Researcher: The target is a dinitrogenase iron-molybdenum cofactor biosynthesis domain-containing protein from Anaerolineae, or possibly one domain of it: MKIAVSSKGAGLGAWMEPNLAKCGFLMIVDKGRDFKAIENKLDEITLAKTAIAEGVDALIAGKIDEPARNLLRQNGIQIYKAQNGSVWELIDQLSEGKLSIMD

The starting design is an 82-residue minibinder: NEEEEEKKRYMVRKLLSNLSARANRIKREGEKISELDFRIFIDDFEYISEIFEEHPEVREEFLKIFKKIFREFIKLYEKARQ

Computed backbone of the complex, before any changes:
Amino acid sequence: MKIAVSSKGAGLGAWMEPNLAKCGFLMIVDKGRDFKAIENKLDEITLAKTAIAEGVDALIAGKIDEPARNLLRQNGIQIYKAQNGSVWELIDQLSEGKLSIMD
Amino acid sequence: NEEEEEKKRYMVRKLLSNLSARANRIKREGEKISELDFRIFIDDFEYISEIFEEHPEVREEFLKIFKKIFREFIKLYEKARQ
Repeated sequence: MKIAVSSKGAGLGAWMEPNLAKCGFLMIVDKGRDFKAIENKLDEITLAKTAIAEGVDALIAGKIDEPARNLLRQNGIQIYKAQNGSVWELIDQLSEGKLSIMD
Repeated sequence: NEEEEEKKRYMVRKLLSNLSARANRIKREGEKISELDFRIFIDDFEYISEIFEEHPEVREEFLKIFKKIFREFIKLYEKARQ
């Protein structure tokens, strides 16, 4: 159970960035809250490929452009929609079934 | 409510434990604090501070530990700027 979160910062207390393409970091968080923060140095497609390579089961963001969104879904990654919250809080909300699937 | 306070207490305890472990790792390895580590400390200190404002009982429990870890972070930062 590994989750990617679009984030402005690198800590578990960092606030999410709704627009994946503009995130500062892609946070990769496992069930025990161990994590790594991967800096956004290129583009949204590269972030999606990174999430796939990290083997995440889900990704949390507010907006993802169609190419990256299609790539994530083609690789079995469930995308959840959120607009506001810390990385920690969003993972809690996902586990509690409080986040909607992004269509 | 009591459930929300317990969630915040657990969150703060875990975040502070992680930050303490991170500071100890940096000291043990003799490394200067990296830009990534600096960002992690700042993000989590800011978030914990917001929790303290909303949950005085959590602040009371963890403020002393928070200040100790913050001072260790400052020492690591000052060492990196030498």

Where does it sit?

Modeller: Binder helix 2 lies along the target's glycine-rich loop, Lys8 to Trp15, while helix 1 covers target Trp88. Every structure and effect here is predicted, and none rests on a binding measurement. Each round edits the template, the best design so far.

Researcher: We begin with tyrosine in place of binder Lys8, which forms a salt bridge with target Glu89. Would that help or hurt the interaction?

Modeller: It is predicted to help, and becomes the template. Tyrosine only grazes Glu89, so the contacts don't explain the gain.

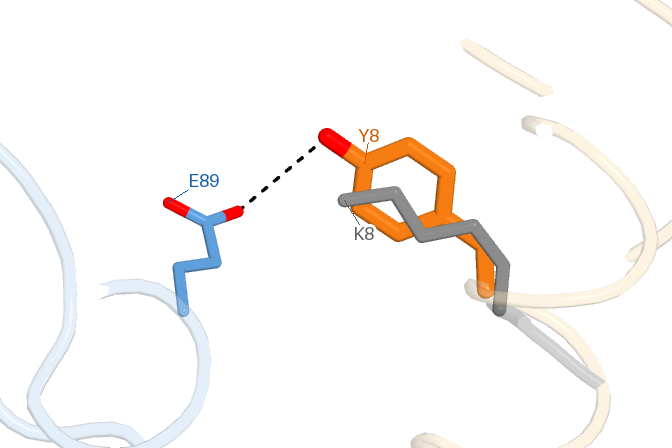
Tyrosine in place of Lys8 beside target Glu89, with the old side chain gray, the new one orange and target residues blue. Here and below, any dashes link polar atoms that lie close in one sampled model; some don't hold up in repeat predictions, and the text doesn't count them.

Researcher: Next is valine in place of Leu15, which rests against target Leu12 and Trp88. Might this variant bind more poorly?

Modeller: Yes, far poorer binding is expected, with no reliable pose. Valine is probably too short to fill that hydrophobic space.

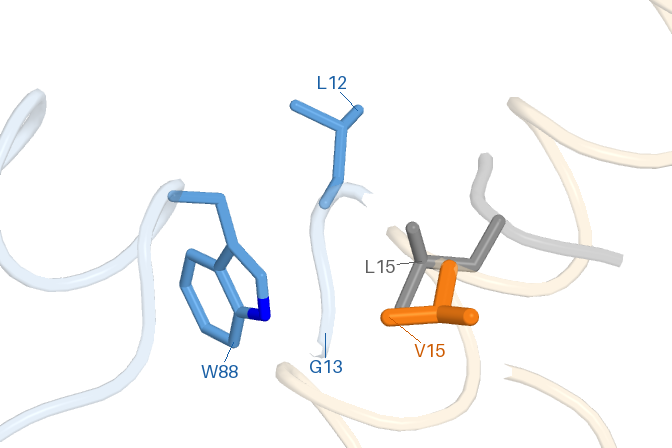
Valine in place of Leu15, with target Leu12, Gly13 and Trp88.

Researcher: Now lysine in place of Tyr10, methionine in place of Leu36, arginine in place of Asp43 and phenylalanine in place of Tyr47. Tyr10 touches target Trp88, and Leu36 skims the site. Asp43 hydrogen-bonds to the target's Ala10 and Gly11 backbone, and Tyr47 to its Ser86 and Glu89. Does this set reduce binding?

Modeller: Yes, predicted binding falls sharply, and no convincing complex forms. Arginine may disrupt the loop hydrogen bonds, but no edit is isolated.

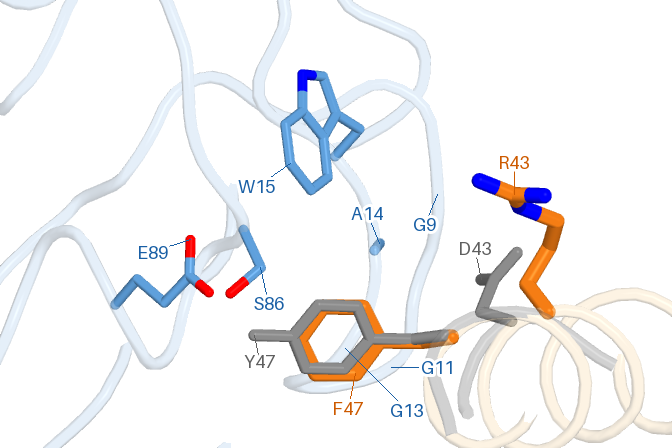
Arginine in place of Asp43 and phenylalanine in place of Tyr47, overlaid on the template's pose near target Gly11, Trp15 and Glu89.

Researcher: Leu36 lightly touches target Ala10, Phe25 and Ala37. Should I worry about lysine in its place?

Modeller: Yes, binding is predicted to worsen greatly, although lysine contacts Ala37 and hydrogen-bonds to its backbone. Holding a charge beside this nonpolar patch may cost more than the bond repays.

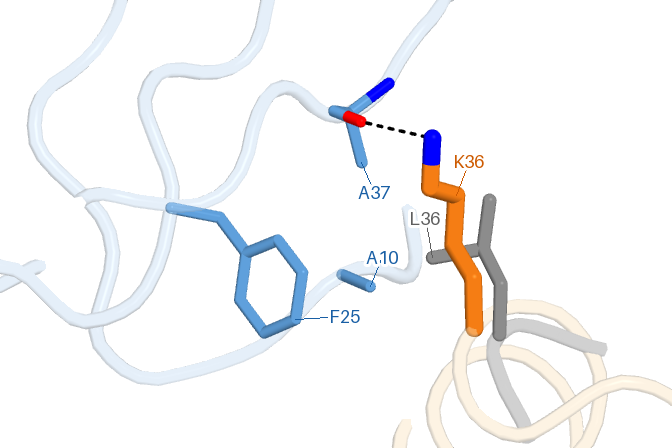
Lysine in place of Leu36, with target Ala10, Phe25 and Ala37.

Researcher: Besides its hydrogen bonds, Asp43 nestles against target Gly9 and Ala14. Predict how glycine in its place shifts affinity.

Modeller: Downward; affinity likely drops steeply, and the pose becomes uncertain. Glycine has no carboxylate to accept hydrogen bonds from the loop's backbone, so an anchor is presumably lost.

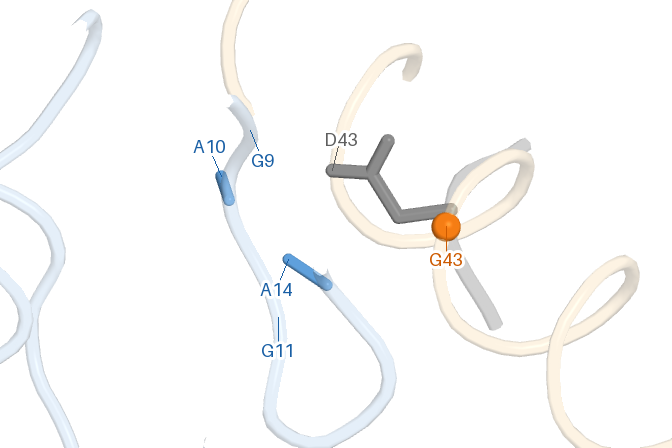
Glycine in place of Asp43, with target Gly9, Ala10, Gly11 and Ala14.

Researcher: Arg22 only brushes target Phe35. Would phenylalanine in its place help or hurt?

Modeller: It is predicted to hurt badly, leaving no dependable pose. That faint contact doesn't explain so large a loss.

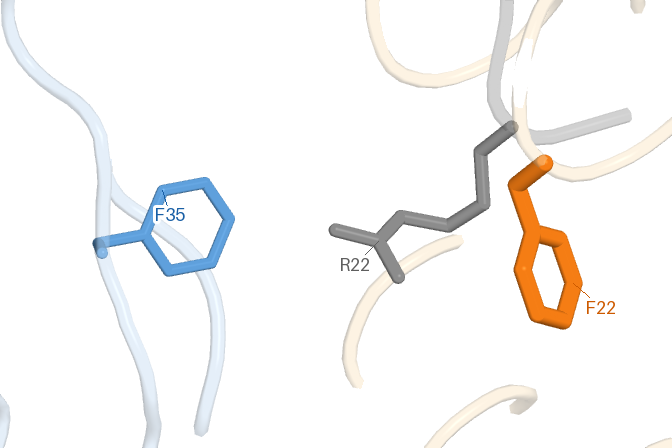
Phenylalanine in place of Arg22, with target Phe35.

Researcher: This round puts lysine in place of Tyr8, valine in place of Leu36, asparagine in place of Asp44 and methionine in place of Phe52. Asp44 hydrogen-bonds to the backbone of target Leu12 and Gly13; the others make little or no contact. Might binding be poorer?

Modeller: Yes, much poorer binding is expected, without a clear pose. Neutral asparagine may hold the loop less well, though the other edits could contribute.

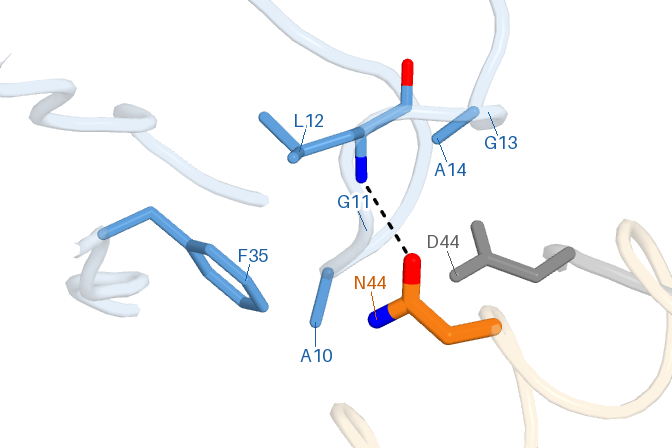
Asparagine in place of Asp44, with target Gly11, Leu12 and Gly13.

Researcher: Take valine in place of Tyr8, which grazes target Glu89, and asparagine in place of Leu36, at the edge of the target's Phe25 patch. Does the pair reduce binding?

Modeller: No, predicted binding holds, and the template stays. Valine makes no lasting contact, while asparagine keeps leucine's light ones. Perhaps the earlier gain at position 8 owes more to removing lysine than to adding a ring.

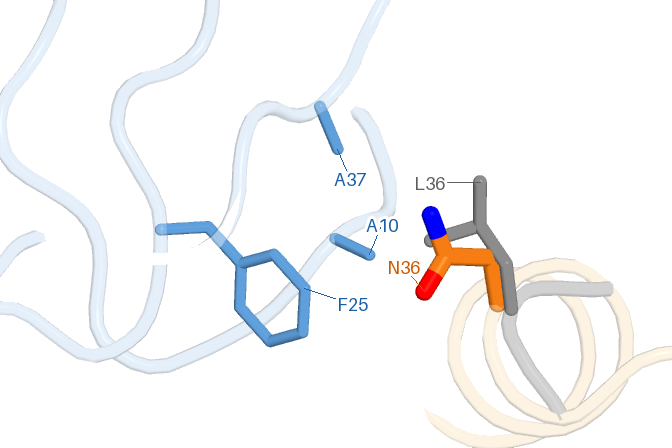
Asparagine in place of Leu36, with target Ala10, Phe25 and Ala37.

Researcher: Asp44 sits against target Gly11 while bonding to the loop. Should tyrosine in its place worry me?

Modeller: Yes, binding is predicted to worsen severely, and no trustworthy pose emerges. A bulky ring probably cannot fit the loop or replace the carboxylate's hydrogen bonds.

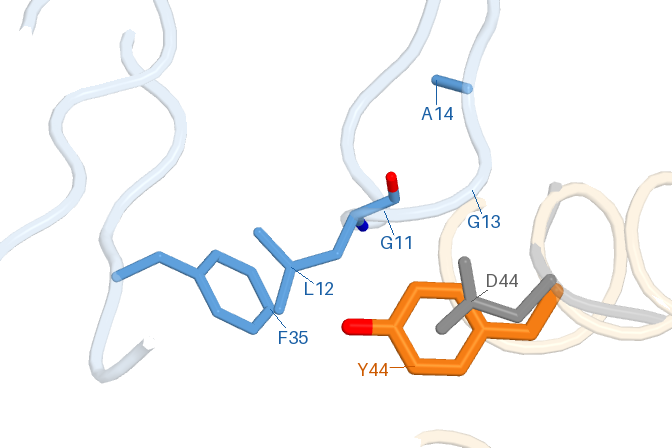
Tyrosine in place of Asp44, overlaid on the template's pose near target Gly11, Leu12 and Gly13.

Researcher: Next come arginine in place of Lys14, which lies against target Trp88, and tyrosine in place of Phe66, off the interface in helix 3. Which way does affinity shift?

Modeller: Upward; predicted affinity rises, and both edits enter the template. Arginine keeps the Trp88 contact and adds a hydrogen bond to the backbone of target Gly32. Tyr66 makes no steady contact, so arginine seems the likelier cause, though neither is tested alone.

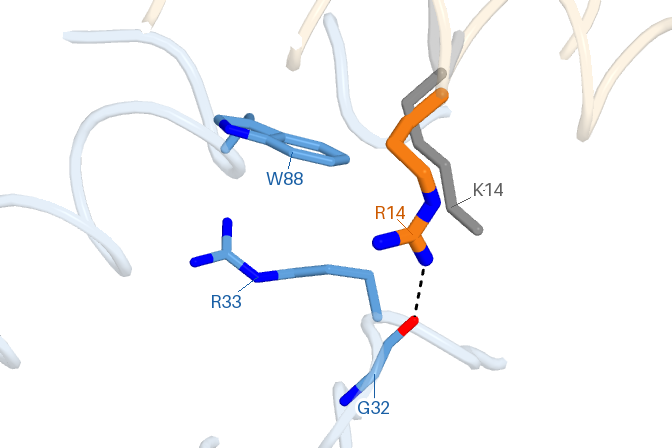
Arginine in place of Lys14, with target Gly32, Arg33 and Trp88.

Researcher: Met11 leans on target Trp88, and Arg39 hydrogen-bonds to the backbone of target Lys8. Would tryptophan in place of Met11, with asparagine in place of Arg39, help or hurt?

Modeller: Hurt, and heavily, in the prediction; the binder finds no assured placement. Tryptophan may crowd Trp88, or asparagine may fall short of the loop.

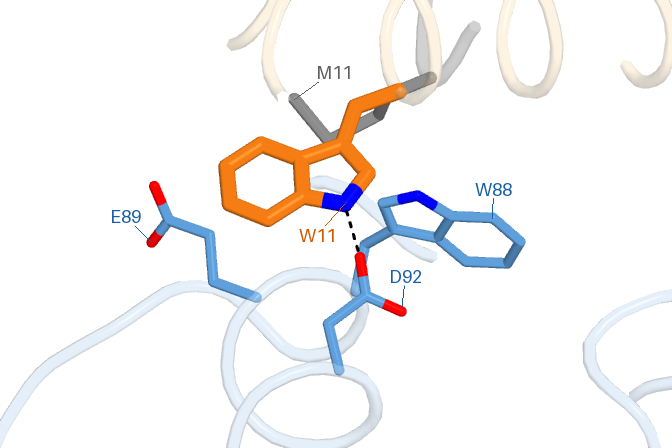
Tryptophan in place of Met11, with target Trp88, Glu89 and Asp92.

Researcher: Now isoleucine in place of Met11, glutamine in place of Asn18, threonine in place of Leu36 and phenylalanine in place of Tyr47. The first three meet target Trp88, Leu12 (faintly) and Phe25, respectively; Tyr47 touches target Gly13, Trp15, Ser86 and Glu89. Might this variant bind more poorly?

Modeller: No; it should bind better, and all four edits join the template. Ile11 stays on Trp88, Gln18 hydrogen-bonds to the backbone of target Arg33, and Thr36 touches only lightly. Phe47 loses Trp15 and tyrosine's hydrogen bonds but keeps the remaining packing.

Elsewhere, Tyr8 gains a hydrogen bond to target Glu89 and Arg39 reaches target Gly9, while Lys7 loses its salt bridge to target Glu96 and Tyr10 leaves Trp88. Glutamine's extra reach may help, but the credit belongs to the set.

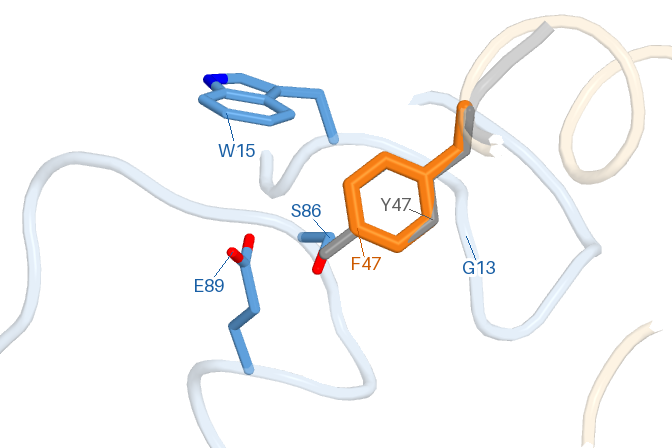
Phenylalanine in place of Tyr47, with target Gly13, Trp15, Ser86 and Glu89.

Researcher: Consider phenylalanine in place of both Tyr8 and Gln18, arginine in place of Ile40 and leucine in place of Phe47. Ile40 fits against target Ala10, Gly11 and Phe35; the others make the contacts just described. Does this reduce binding?

Modeller: Yes, modelled binding drops drastically, with no credible pose. Lost hydrogen bonds, a buried charge at position 40 or the missing ring at 47 could each contribute.

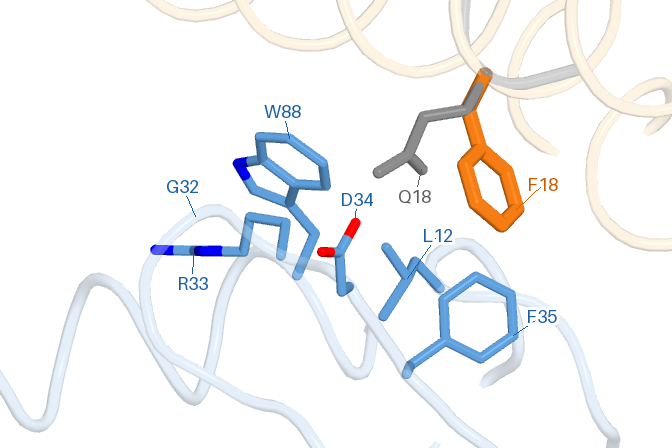
Phenylalanine in place of Gln18, overlaid on the template's pose near target Leu12, Arg33 and Phe35.

Researcher: Phe52 has no stable target contact. Should I worry about methionine in its place?

Modeller: No, predicted binding seems unaffected, and the template stays. Methionine makes no steady contact either, suggesting that the seventh round's loss comes from its other edits.

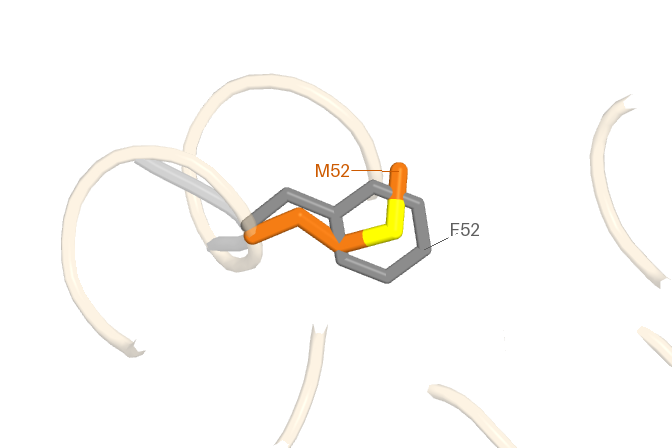
Methionine in place of Phe52, with no target residue near enough to draw.

Researcher: Next are lysine in place of Gln18, isoleucine in place of Thr36, tyrosine in place of Arg39 and tryptophan in place of Ile40. Gln18 and Arg39 bond to target backbone, Thr36 skims the surface, and Ile40 meets the target's loop and Phe35. Predict the shift in affinity.

Modeller: Downward; affinity is expected to drop, so the template stands. Lys18 keeps the bond to target Arg33 and adds a salt bridge with target Asp34. However, Tyr39 loses the bond to target Lys8, and both it and Trp40 leave target Ala10. Those loop losses plausibly outweigh the added contacts.

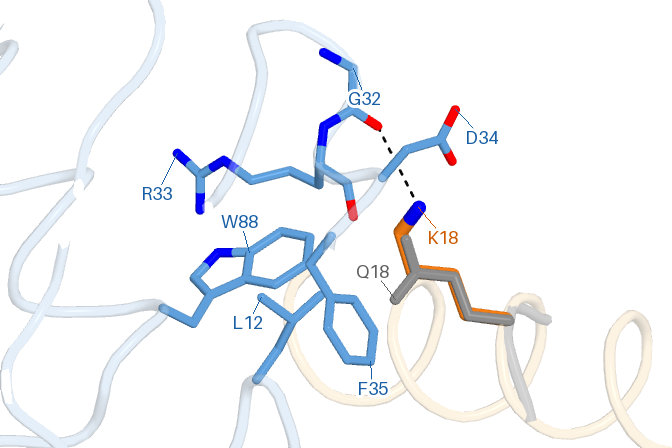
Lysine in place of Gln18, with target Leu12, Arg33 and Asp34.

Researcher: Arg22 still brushes target Phe35, and Arg39 holds the backbone of target Lys8. Would histidine in place of Arg22, with glutamate in place of Arg39, help or hurt?

Modeller: They are predicted to hurt greatly, leaving the pose unresolved. Glutamate cannot donate arginine's hydrogen bond, but position 22 has also been sensitive, so either edit may be responsible.

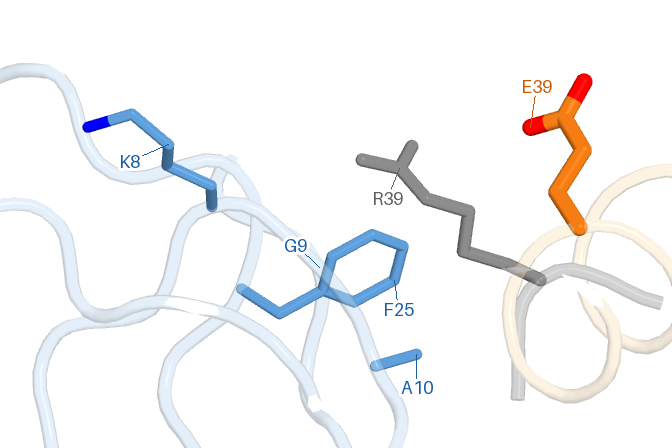
Glutamate in place of Arg39, overlaid on the template's pose near target Lys8, Gly9, Ala10 and Phe25.

Researcher: Glu78, in helix 3, is off the interface. Might alanine in its place weaken binding?

Modeller: No; predicted binding is similar, and the template is kept. Alanine is apparently too distant to matter.

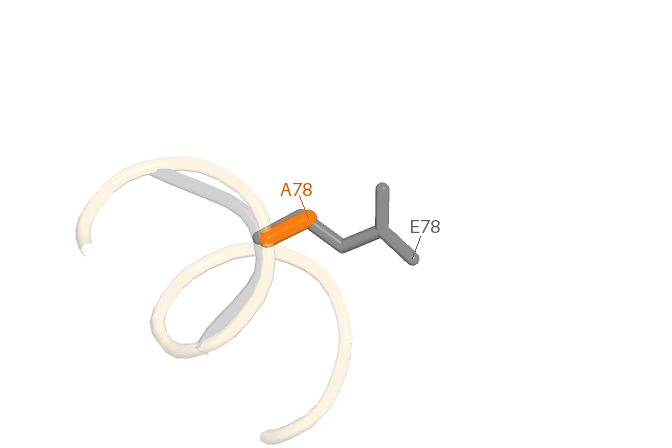
Alanine in place of Glu78, with no target residue near enough to draw.

Researcher: Ser49, in helix 2, has no lasting target contact. Does lysine in its place reduce binding?

Modeller: No, computed binding holds, and the template is unchanged. Lysine also stays clear of the target, probably why its charge is tolerated.

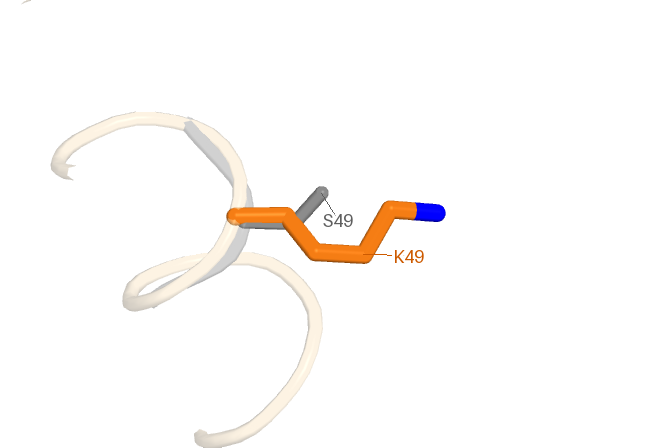
Lysine in place of Ser49, with no target residue near enough to draw.

Researcher: Which design is best overall?

Modeller: The one from round twelve, predicted to bind far better than the start. It carries Tyr8, Ile11, Arg14, Gln18, Thr36, Phe47 and Tyr66: NEEEEEKYRYIVRRLLSQLSARANRIKREGEKISETDFRIFIDDFEFISEIFEEHPEVREEFLKIYKKIFREFIKLYEKARQ

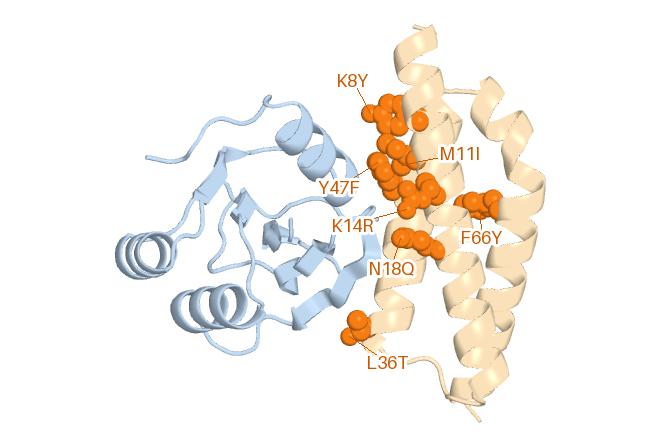
The final complex, with the target pale blue, the binder pale orange and side chains that differ from the start as orange spheres.

Researcher: What does this target want from a binder?

Modeller: The predictions favor side chains that hydrogen-bond to its exposed backbone. Binder Asp43, Asp44 and Arg39 hold the glycine-rich loop, while Arg14 and Gln18 reach target Gly32 and Arg33. They also favor close hydrophobic packing: Ile11 and Leu15 on target Trp88, Ile40 by target Phe35, and an aromatic ring at 47, which can do without a hydroxyl. Binder positions 8 and 36 fare best uncharged.

They disfavor replacing either aspartate, shortening Leu15, or putting phenylalanine at 22 or lysine at 36. Replacing Arg39 or Ile40 also looks risky, though only combined edits suggest so. Extra contacts elsewhere seem a poor trade for the hold on the loop.